# Mutating an antibody Fv against a NifU domain protein

The target is the NIF system FeS cluster assembly NifU C-terminal domain-containing protein from the PVC group.

Target sequence: MKGIIYMEKKIRDMLEELRVHLQADGGDLEVVKIDGKNVDLRLKGACGCCPHATMTIKDGIQRILREKIDKDIVVERVE

Starting Fv, numbered sequentially along each chain: VH: QVQLVQSGAEVKKPGASVKVSCKASGYTPAIVYIHWVRQAPGQGLEWMGYIIPQYSVTKYNEKFKGKATMTSDTSASTAYMELSSLRSDDTAVYYCARSILSRNYFRYWGQGTTVTVSS VL: DIVMTQSPSTLSASVGDRVTITCKASQSIDNYLAWYQQKPGKAPKLLISDASSLQSGVPSRFSGSGSGTEFTLTISSLQPDDFATYFCQQYDVKPLTFGQGTKLEIK

Computed backbone of the complex, before any changes:
């Protein structure tokens, strides 16, 4: 239990850091849910307005979380 | 005023390795990708992969897995690409190019590094 | 992998001519296509993104059109500085792929 709570905190903290960079590019994200290694995000602004940008950003966020936190993290976009 | 400056030309023998550098200057708050693209003599452009230097995240084109290794040194604002077990068909100009998280086309390119592999 | 096929491979033209270069994708890439100009010994220079969006600093004689699988780059009145090789690039799907290039030569 502590390991899961600690991991969810690490994921949330990393996502807050990434928001700064998304905002610089005219977008944003909202963390809808973190359930262990499963992360549901809502992409906003420029990040959420077209399917290609959404896919590219989701893949990038997932790769960063996997590299820095846990290789089995899955990121999904929620509308 | 984004600028990418690459290391100089290299001449290598088959079996050697080479490490090309790409130093970035100019501020951007966005997440930056450094891509590597090769151009063999008289041929077109081939995407090799990218690194996100801030997070040491990489993605390789399957064609270049095992041949290329991409790394970075954020304190020096420099990305690297190492080519191992060089063969004569690795002779090419190697470019670094910069993109941002949302778009994978390249406004900023390094000047290119010519790697020549000959016996 | 998405194959990008350019035509013609080589084009001879004179200053003042209107030239058109075609790029065909092996599957729909919507409008996720860029055009580059490359001169000998130099890195590619981005001309157009999103099939038709002209980059800042690029002369207005350059224009792009198309969507789906077929795209064109047009130079309305060829200038001496325009003799170069032109590449299209798709950025819809990884691996990113480029057309084989079109060499535009002085007649």
């Amino acid at each position: 239990m502590k390991g899961i709570i600690y991991m969810e905190k690490k994921i949330r903290d990393m996502l807050e850091e990434l928001r700064v960079h998304l905002q610089a590019d005219g977008g944003d994200l909202e963390v809808v849910k973190i359930d262990g290694k499963n992360v549901d995000l809502r992409l906003k602004g420029a990040c959420g307005c077209c399917p290609h940008a959404t896919m590219t950003i989701k893949d990038g966020i997932q790769r960063i979380l996997r590299e820095k936190i846990d290789k089995d993290i899955v990121v999904e976009r929620v509308e | 005023q984004v600028q990418l400056v690459q290391s100089g030309a290299e001449v290598k023998k088959p079996g050697a390795s080479v490490k090309v550098s790409c130093k970035a200057s100019g501020y951007t708050p966005a997440i930056v990708y450094i891509h590597w693209v090769r151009q063999a003599p008289g041929q077109g452009l081939e995407w090799m992969g990218y690194i996100i230097p801030q997070y040491s995240v990489t993605k390789y084109n399957e064609k270049f897995k095992g041949k290329a290794t991409m790394t970075s040194d954020t304190s020096a604002s420099t990305a690297y690409m190492e080519l191992s077990s060089l063969r004569s068909d690795d002779t090419a100009v190697y470019y670094c190019a910069r993109s941002i998280l949302s778009r994978n086309y390249f406004r900023y390119w390094g000047q290119g590094t010519t790697v020549t592999v000959s016996s | 992998d998405i194959v990008m096929t350019q035509s013609p491979s080589t084009l001879s033209a004179s200053v003042g001519d209107r030239v058109t270069i075609t790029c065909k994708a092996s599957q729909s890439i919507d409008n996720y296509l860029a055009w580059y100009q490359q001169k000998p010994g130099k890195a590619p220079k981005l001309l157009i993104s999103d099939a038709s969006s002209l980059q800042s600093g690029v002369p207005s004689r350059f224009s792009g059109s198309g969507s789906g699988t077929e795209f064109t780059l047009t130079i309305s009145s060829l200038q001496p500085d325009d003799f170069a090789t032109y590449f299209c690039q798709q950025y819809d799907v990884k691996p990113l792929t480029f057309g084989q290039g079109t060499k535009l030569e002085i007649k």

Every binding verdict here rests on an assessment of predicted structures, so contacts and outcomes alike are computed rather than measured.

## Round 1: light K94Y

Carrying light K94Y, the Fv is predicted to bind far more strongly than the starting design. In CDR-L3, lysine only grazes target D59, whereas tyrosine lies against target T56 and D59, probably supplying a broader, less flexible surface. Heavy K59 also gains a salt bridge to target D59, and heavy R103 a hydrogen bond to the target D25 backbone. This variant becomes the reference, the design to build on and compare against.

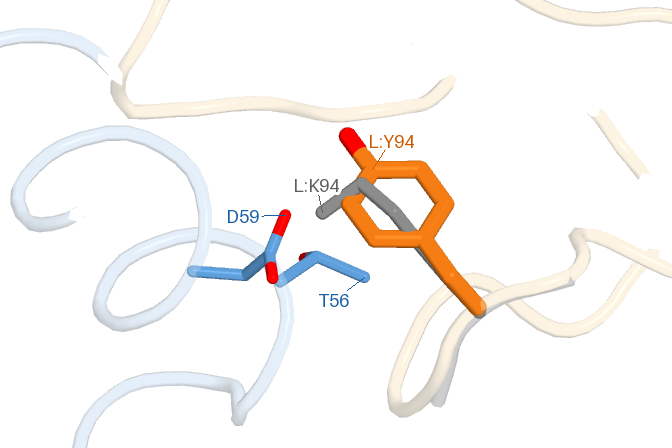
Light K94Y by target T56 and D59, with the old binder laid onto the new pose (old side chain gray, new orange, target blue). The close-ups each come from a single predicted structure, whose polar contacts are dashed; the discussion ignores those that don't recur across predictions.

## Round 2: heavy L101M

Swap in heavy L101M and predicted binding ends up about the same, so the reference stays. In CDR-H3, leucine contacts target L18 and L22, while methionine contacts target L22, T56, G60 and I61. This looks like an even trade between hydrophobic side chains.

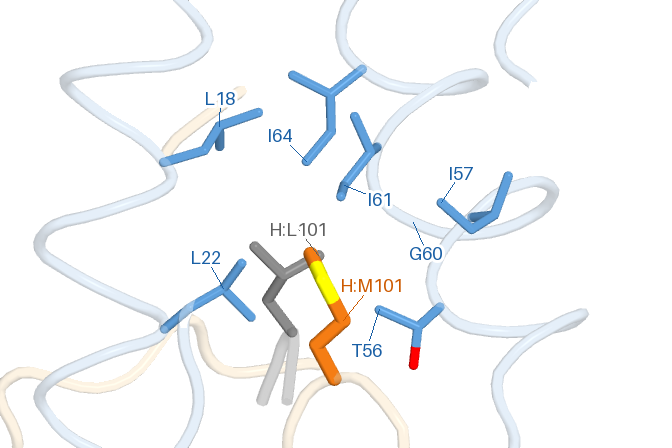
Heavy L101M among target L18, L22, T56, G60 and I61.

## Round 3: light Y32F

When light Y32F is introduced, predicted binding holds steady, and the reference is unchanged. Either CDR-L1 ring rests on target A53 and T54, suggesting that the tyrosine hydroxyl adds little.

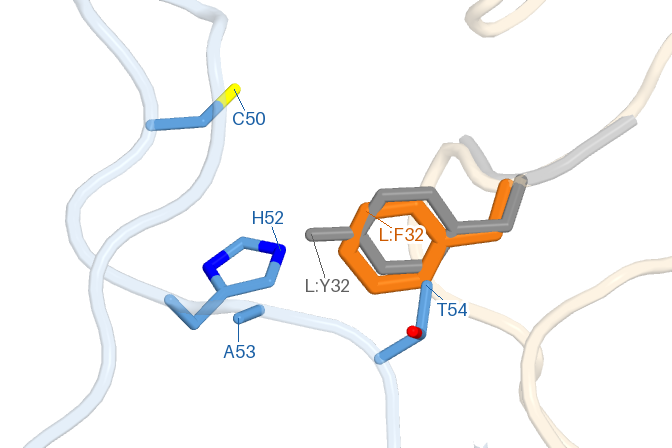
Light Y32F near target H52, A53 and T54.

## Round 4: heavy K59R + heavy L101N

With heavy K59R + heavy L101N, the Fv is expected to bind far more weakly than the reference. The CDR-H2 arginine preserves the salt bridge to target D59. The CDR-H3 asparagine, however, leaves target L18 and L22 and only brushes target D25. Losing that hydrophobic packing is the likelier cause, though neither mutation is tested alone.

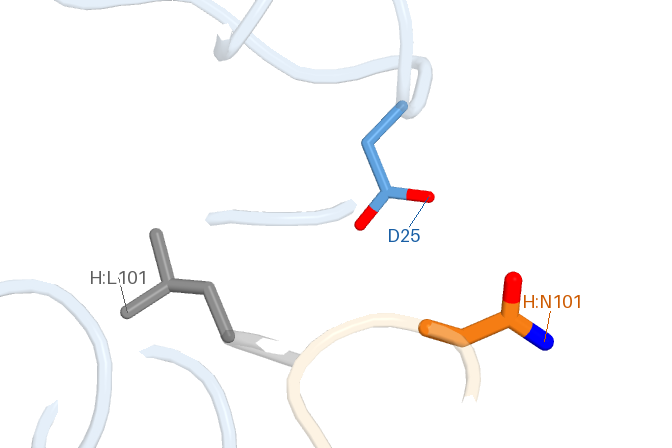
Heavy L101N near target D25, with the old binder laid onto the new pose.

## Round 5: heavy Y33W

Put in heavy Y33W and the modelled binder ends up far weaker. The larger CDR-H1 ring presses on target G60, which tyrosine hardly reaches, but hydrogen bonds from heavy P29 to target H21 and heavy R103 to target D25 disappear. The added bulk may shift the surrounding loops.

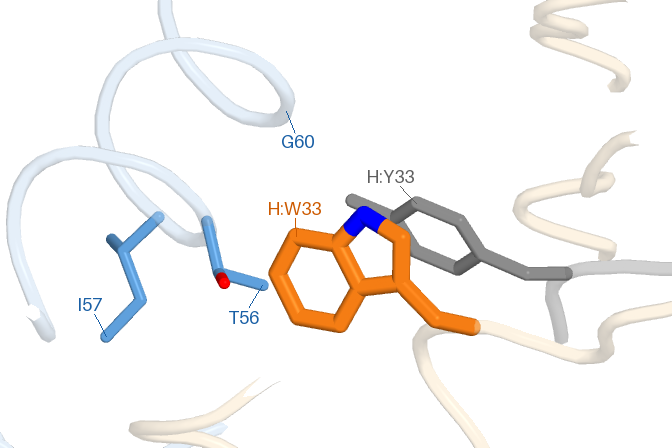
Heavy Y33W beside target T56, I57 and G60.

## Round 6: heavy Y50F + heavy R103Y

When heavy Y50F + heavy R103Y enter the reference, predicted binding falls sharply. The CDR-H2 ring remains a marginal contact, while the CDR-H3 tyrosine loses arginine's bond to the target D25 backbone. The heavy K59 salt bridge and the heavy T58 backbone bond to target R63 also go. Either mutation could be responsible.

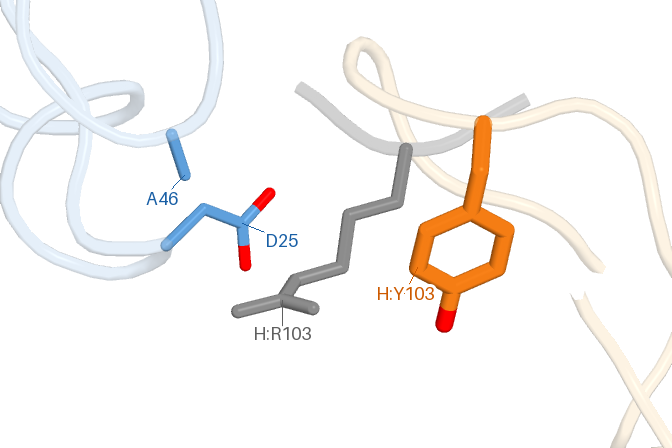
Heavy R103Y with target D25 and A46.

## Round 7: heavy Y50W

Carrying heavy Y50W, the Fv is predicted to be a weaker binder. Tryptophan settles against target D59, where tyrosine only skims the helix, but heavy S102 and R103 lose their hydrogen bonds to target D25. The extra packing apparently fails to compensate.

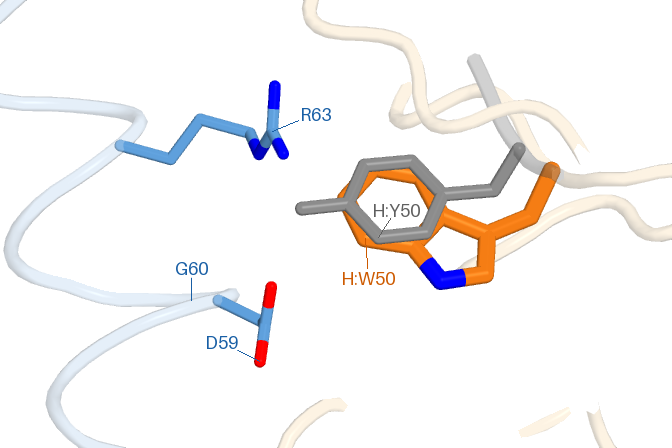
Heavy Y50W alongside target D59, G60 and R63.

## Round 8: heavy V57W + light D92H

Swap in heavy V57W + light D92H and expected binding ends up far weaker. In the reference, heavy V57 nestles against target R63, I64 and E67, and light D92 makes backbone hydrogen bonds with target M55 and T56. The variant cannot be placed reliably, so crowding by tryptophan is only a guess.

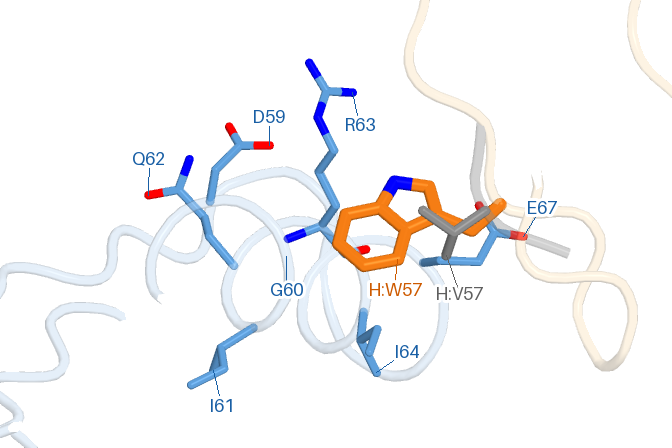
Heavy V57W near target R63, I64 and E67, with the variant laid onto the earlier pose.

## Round 9: heavy S102L + light Y32F + light Y94F

When heavy S102L + light Y32F + light Y94F are introduced, modelled binding declines. Leucine touches target D25 and C47 but cannot make serine's hydrogen bond to the aspartate. Light F32 moves to target P51 and H52, and light F94 exchanges target T56 for M55. Light Y32F is neutral alone, which points toward the other two mutations or the combination.

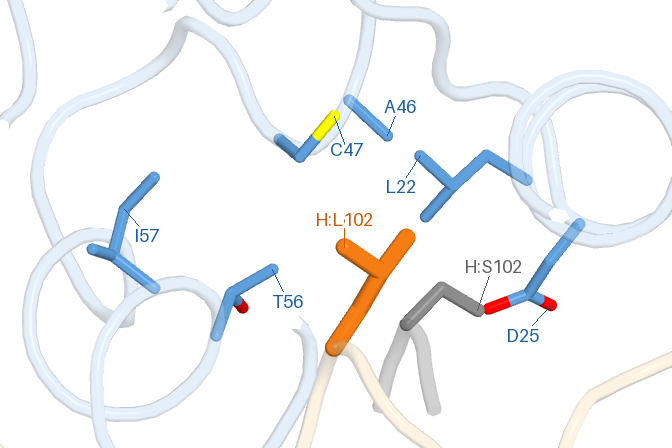
Heavy S102L among target D25, C47 and I57.

## Round 10: heavy N104G

With heavy N104G, the Fv is expected to bind more weakly. The CDR-H3 asparagine both packs against and hydrogen-bonds to target T56, and glycine does neither. It may also loosen the loop, since heavy S102 and R103 lose their bonds to target D25.

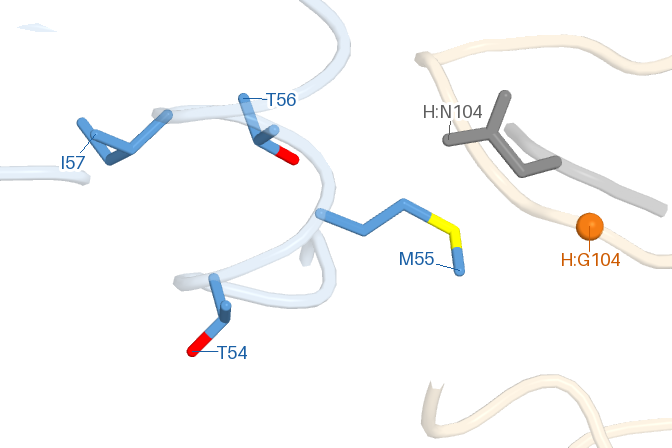
Heavy N104G beside target M55 and T56.

## Round 11: heavy V57Q

Substitute heavy V57Q and predicted binding ends up far weaker. There is no dependable pose to inspect, but a longer, polar side chain plausibly fits poorly where compact valine meets target I64, between R63 and E67.

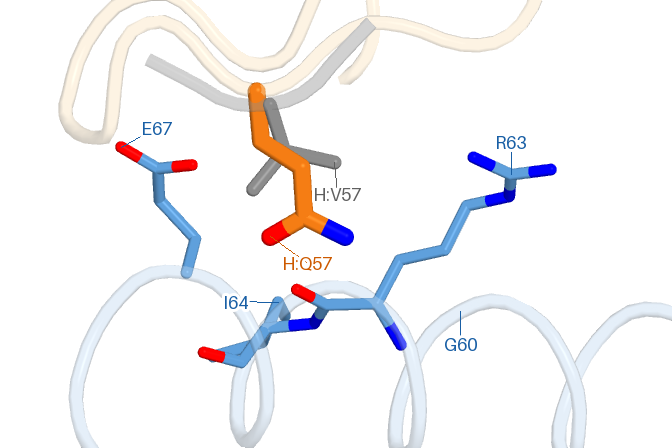
Heavy V57Q by target R63, I64 and E67, with the variant laid onto the earlier pose.

## Round 12: heavy L101M + heavy S102I + light Y32G

When heavy L101M + heavy S102I + light Y32G go in, predicted binding improves, making this the new reference. Methionine contacts target L22, I57, G60 and I61. Isoleucine gives up the hydrogen bond to target D25 but still touches it and adds target I57.

Removing the light Y32 ring may open room around target H52, which gains hydrogen bonds from light N31 and D50 and packing from light Y91. Heavy L101M is neutral alone, and no single mutation can take the credit. The heavy R103 bond to target D25 is lost here too, so it seems dispensable.

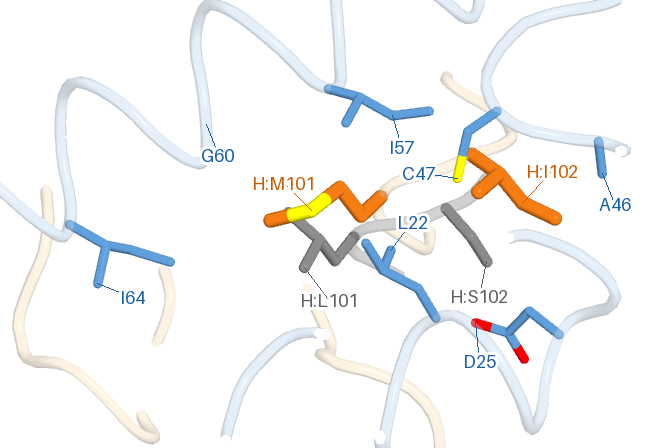
Heavy L101M + heavy S102I among target L22, D25, I57 and G60.

## Round 13: heavy P29R + light G32F

Carrying heavy P29R + light G32F, the Fv is predicted to bind more weakly than the new reference. In CDR-H1, arginine keeps the backbone bond to target H21 but loses proline's contact with target A24. Phenylalanine reaches target P51, while heavy Q54 loses its bond to target H21. Lost proline rigidity or restored CDR-L1 bulk could each be the cost.

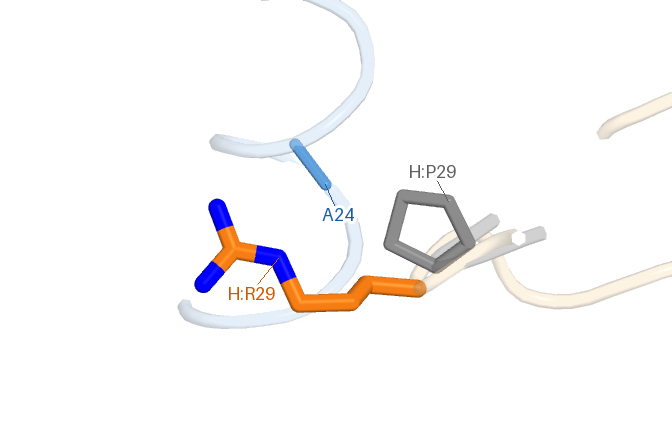
Heavy P29R next to target A24.

## Round 14: heavy A30K + heavy I102H

Swap in heavy A30K + heavy I102H and the modelled binder ends up weaker. Lysine gains a salt bridge to target E17, and histidine adds target C47 to isoleucine's contacts. However, heavy P29 lets go of target H21 and A24, and heavy M101 of target G60, which may outweigh those gains.

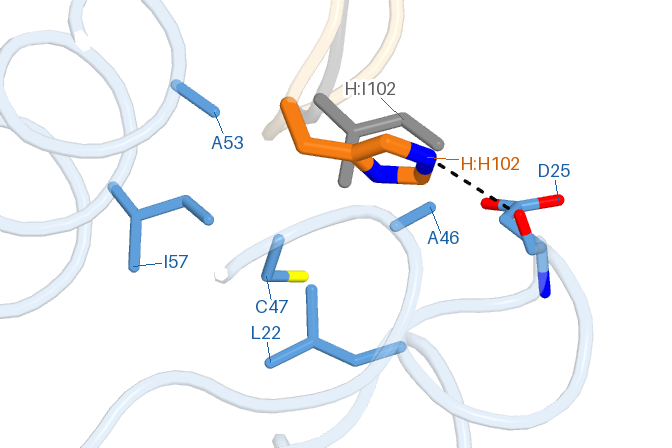
Heavy I102H among target D25, C47 and I57.

## Round 15: heavy N104D + light L96F

When heavy N104D + light L96F are introduced, computed binding improves, and both join the reference. Aspartate hydrogen-bonds to target T56, where asparagine by now only packs. The CDR-L3 phenylalanine also reaches this threonine, whereas leucine has no consistent target contact, and light Y94 returns to it. Enclosing target T56 from both chains probably explains the pair's gain.

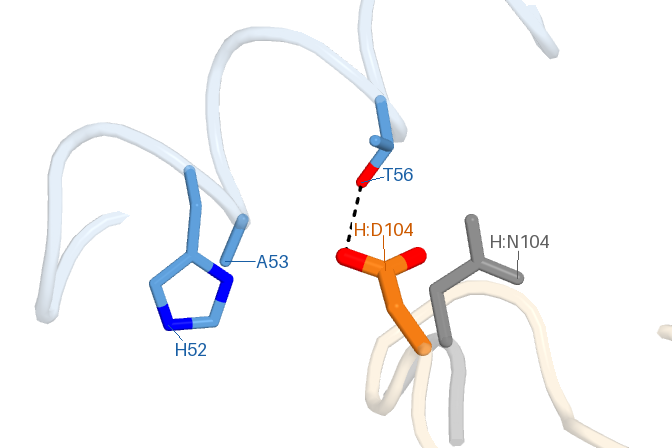
Heavy N104D with target H52, A53 and T56.

## Round 16: heavy Y55N + light G32K + light Y91T

With heavy Y55N + light G32K + light Y91T, the Fv is expected to bind far more weakly. In the reference, heavy Y55 bonds to target E17 and lies against target L18, I64 and K68, while light Y91 meets target H52. Removing both rings and adding lysine near that histidine could all hurt, but the variant's pose is too uncertain to say.

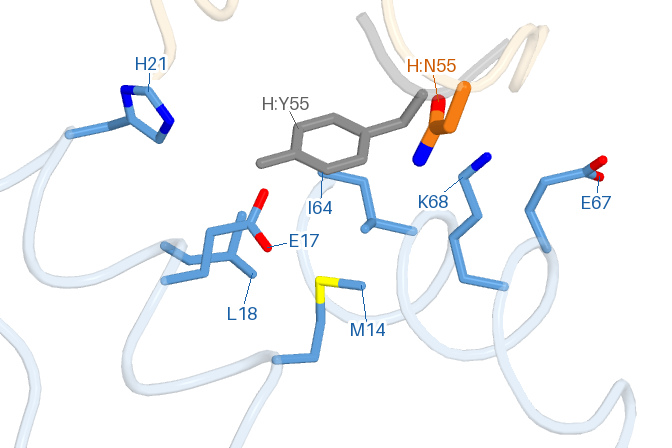
Heavy Y55N near target E17, L18, I64 and K68, with the variant laid onto the earlier pose.

## Round 17: heavy I31Y + heavy Y33T + light D30W

Put in heavy I31Y + heavy Y33T + light D30W and predicted binding ends up far weaker. Heavy Y31 still meets target H21, heavy T33 loses an already faint contact, and light W30 keeps target P51 while adding a bond to target H52. Heavy P29 loses target H21 and A24, and heavy M101 loses target I57. A disturbed CDR-H1 is plausible, though the three effects cannot be separated.

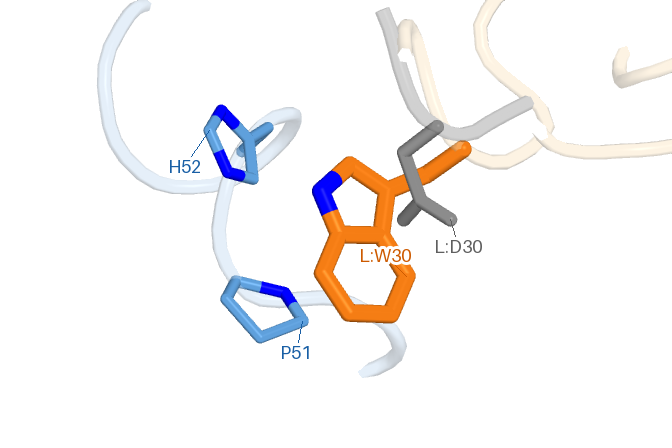
Light D30W beside target P51 and H52.

## The best design and what the target wants

The round 15 variant is best overall, with far stronger predicted binding than the start. It carries heavy L101M + S102I + N104D and light Y32G + K94Y + L96F.

Final sequence: VH: QVQLVQSGAEVKKPGASVKVSCKASGYTPAIVYIHWVRQAPGQGLEWMGYIIPQYSVTKYNEKFKGKATMTSDTSASTAYMELSSLRSDDTAVYYCARSIMIRDYFRYWGQGTTVTVSS VL: DIVMTQSPSTLSASVGDRVTITCKASQSIDNGLAWYQQKPGKAPKLLISDASSLQSGVPSRFSGSGSGTEFTLTISSLQPDDFATYFCQQYDVYPFTFGQGTKLEIK

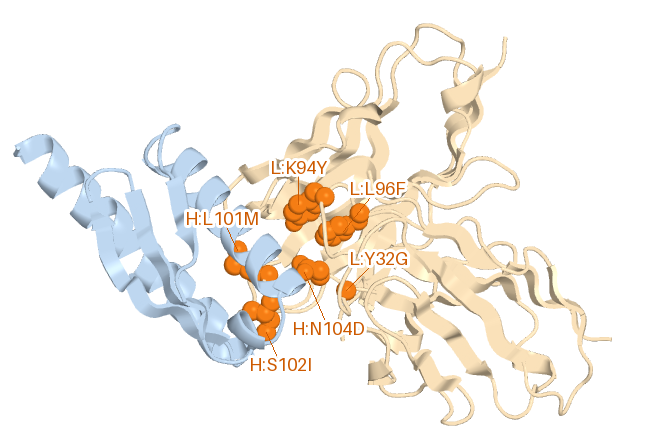
The final complex, with the target pale blue, the binder pale orange and side chains that differ from the start as orange spheres.

The predictions favor close packing along the target's helices. In CDR-H2, that means compact heavy V57 and aromatic heavy Y55 around target I64, with heavy K59 pairing with target D59. In CDR-H3, hydrophobic heavy M101 suits target L22, I57 and I61, with heavy I102 alongside.

Target T56 is best served by a hydrogen-bond partner, heavy D104, and the rings of light Y94 and F96. Target H52 takes polar light N31 and D50 plus aromatic light Y91, with small light G32 nearby. Heavy P29 is worth keeping against target H21 and A24.

The models argue against polar replacements at heavy 57 and probably heavy 101, tryptophan at heavy 33 or 50, and glycine at heavy 104. They also favor checking the whole interface, since several variants gain a local contact yet lose others and are predicted to bind more weakly.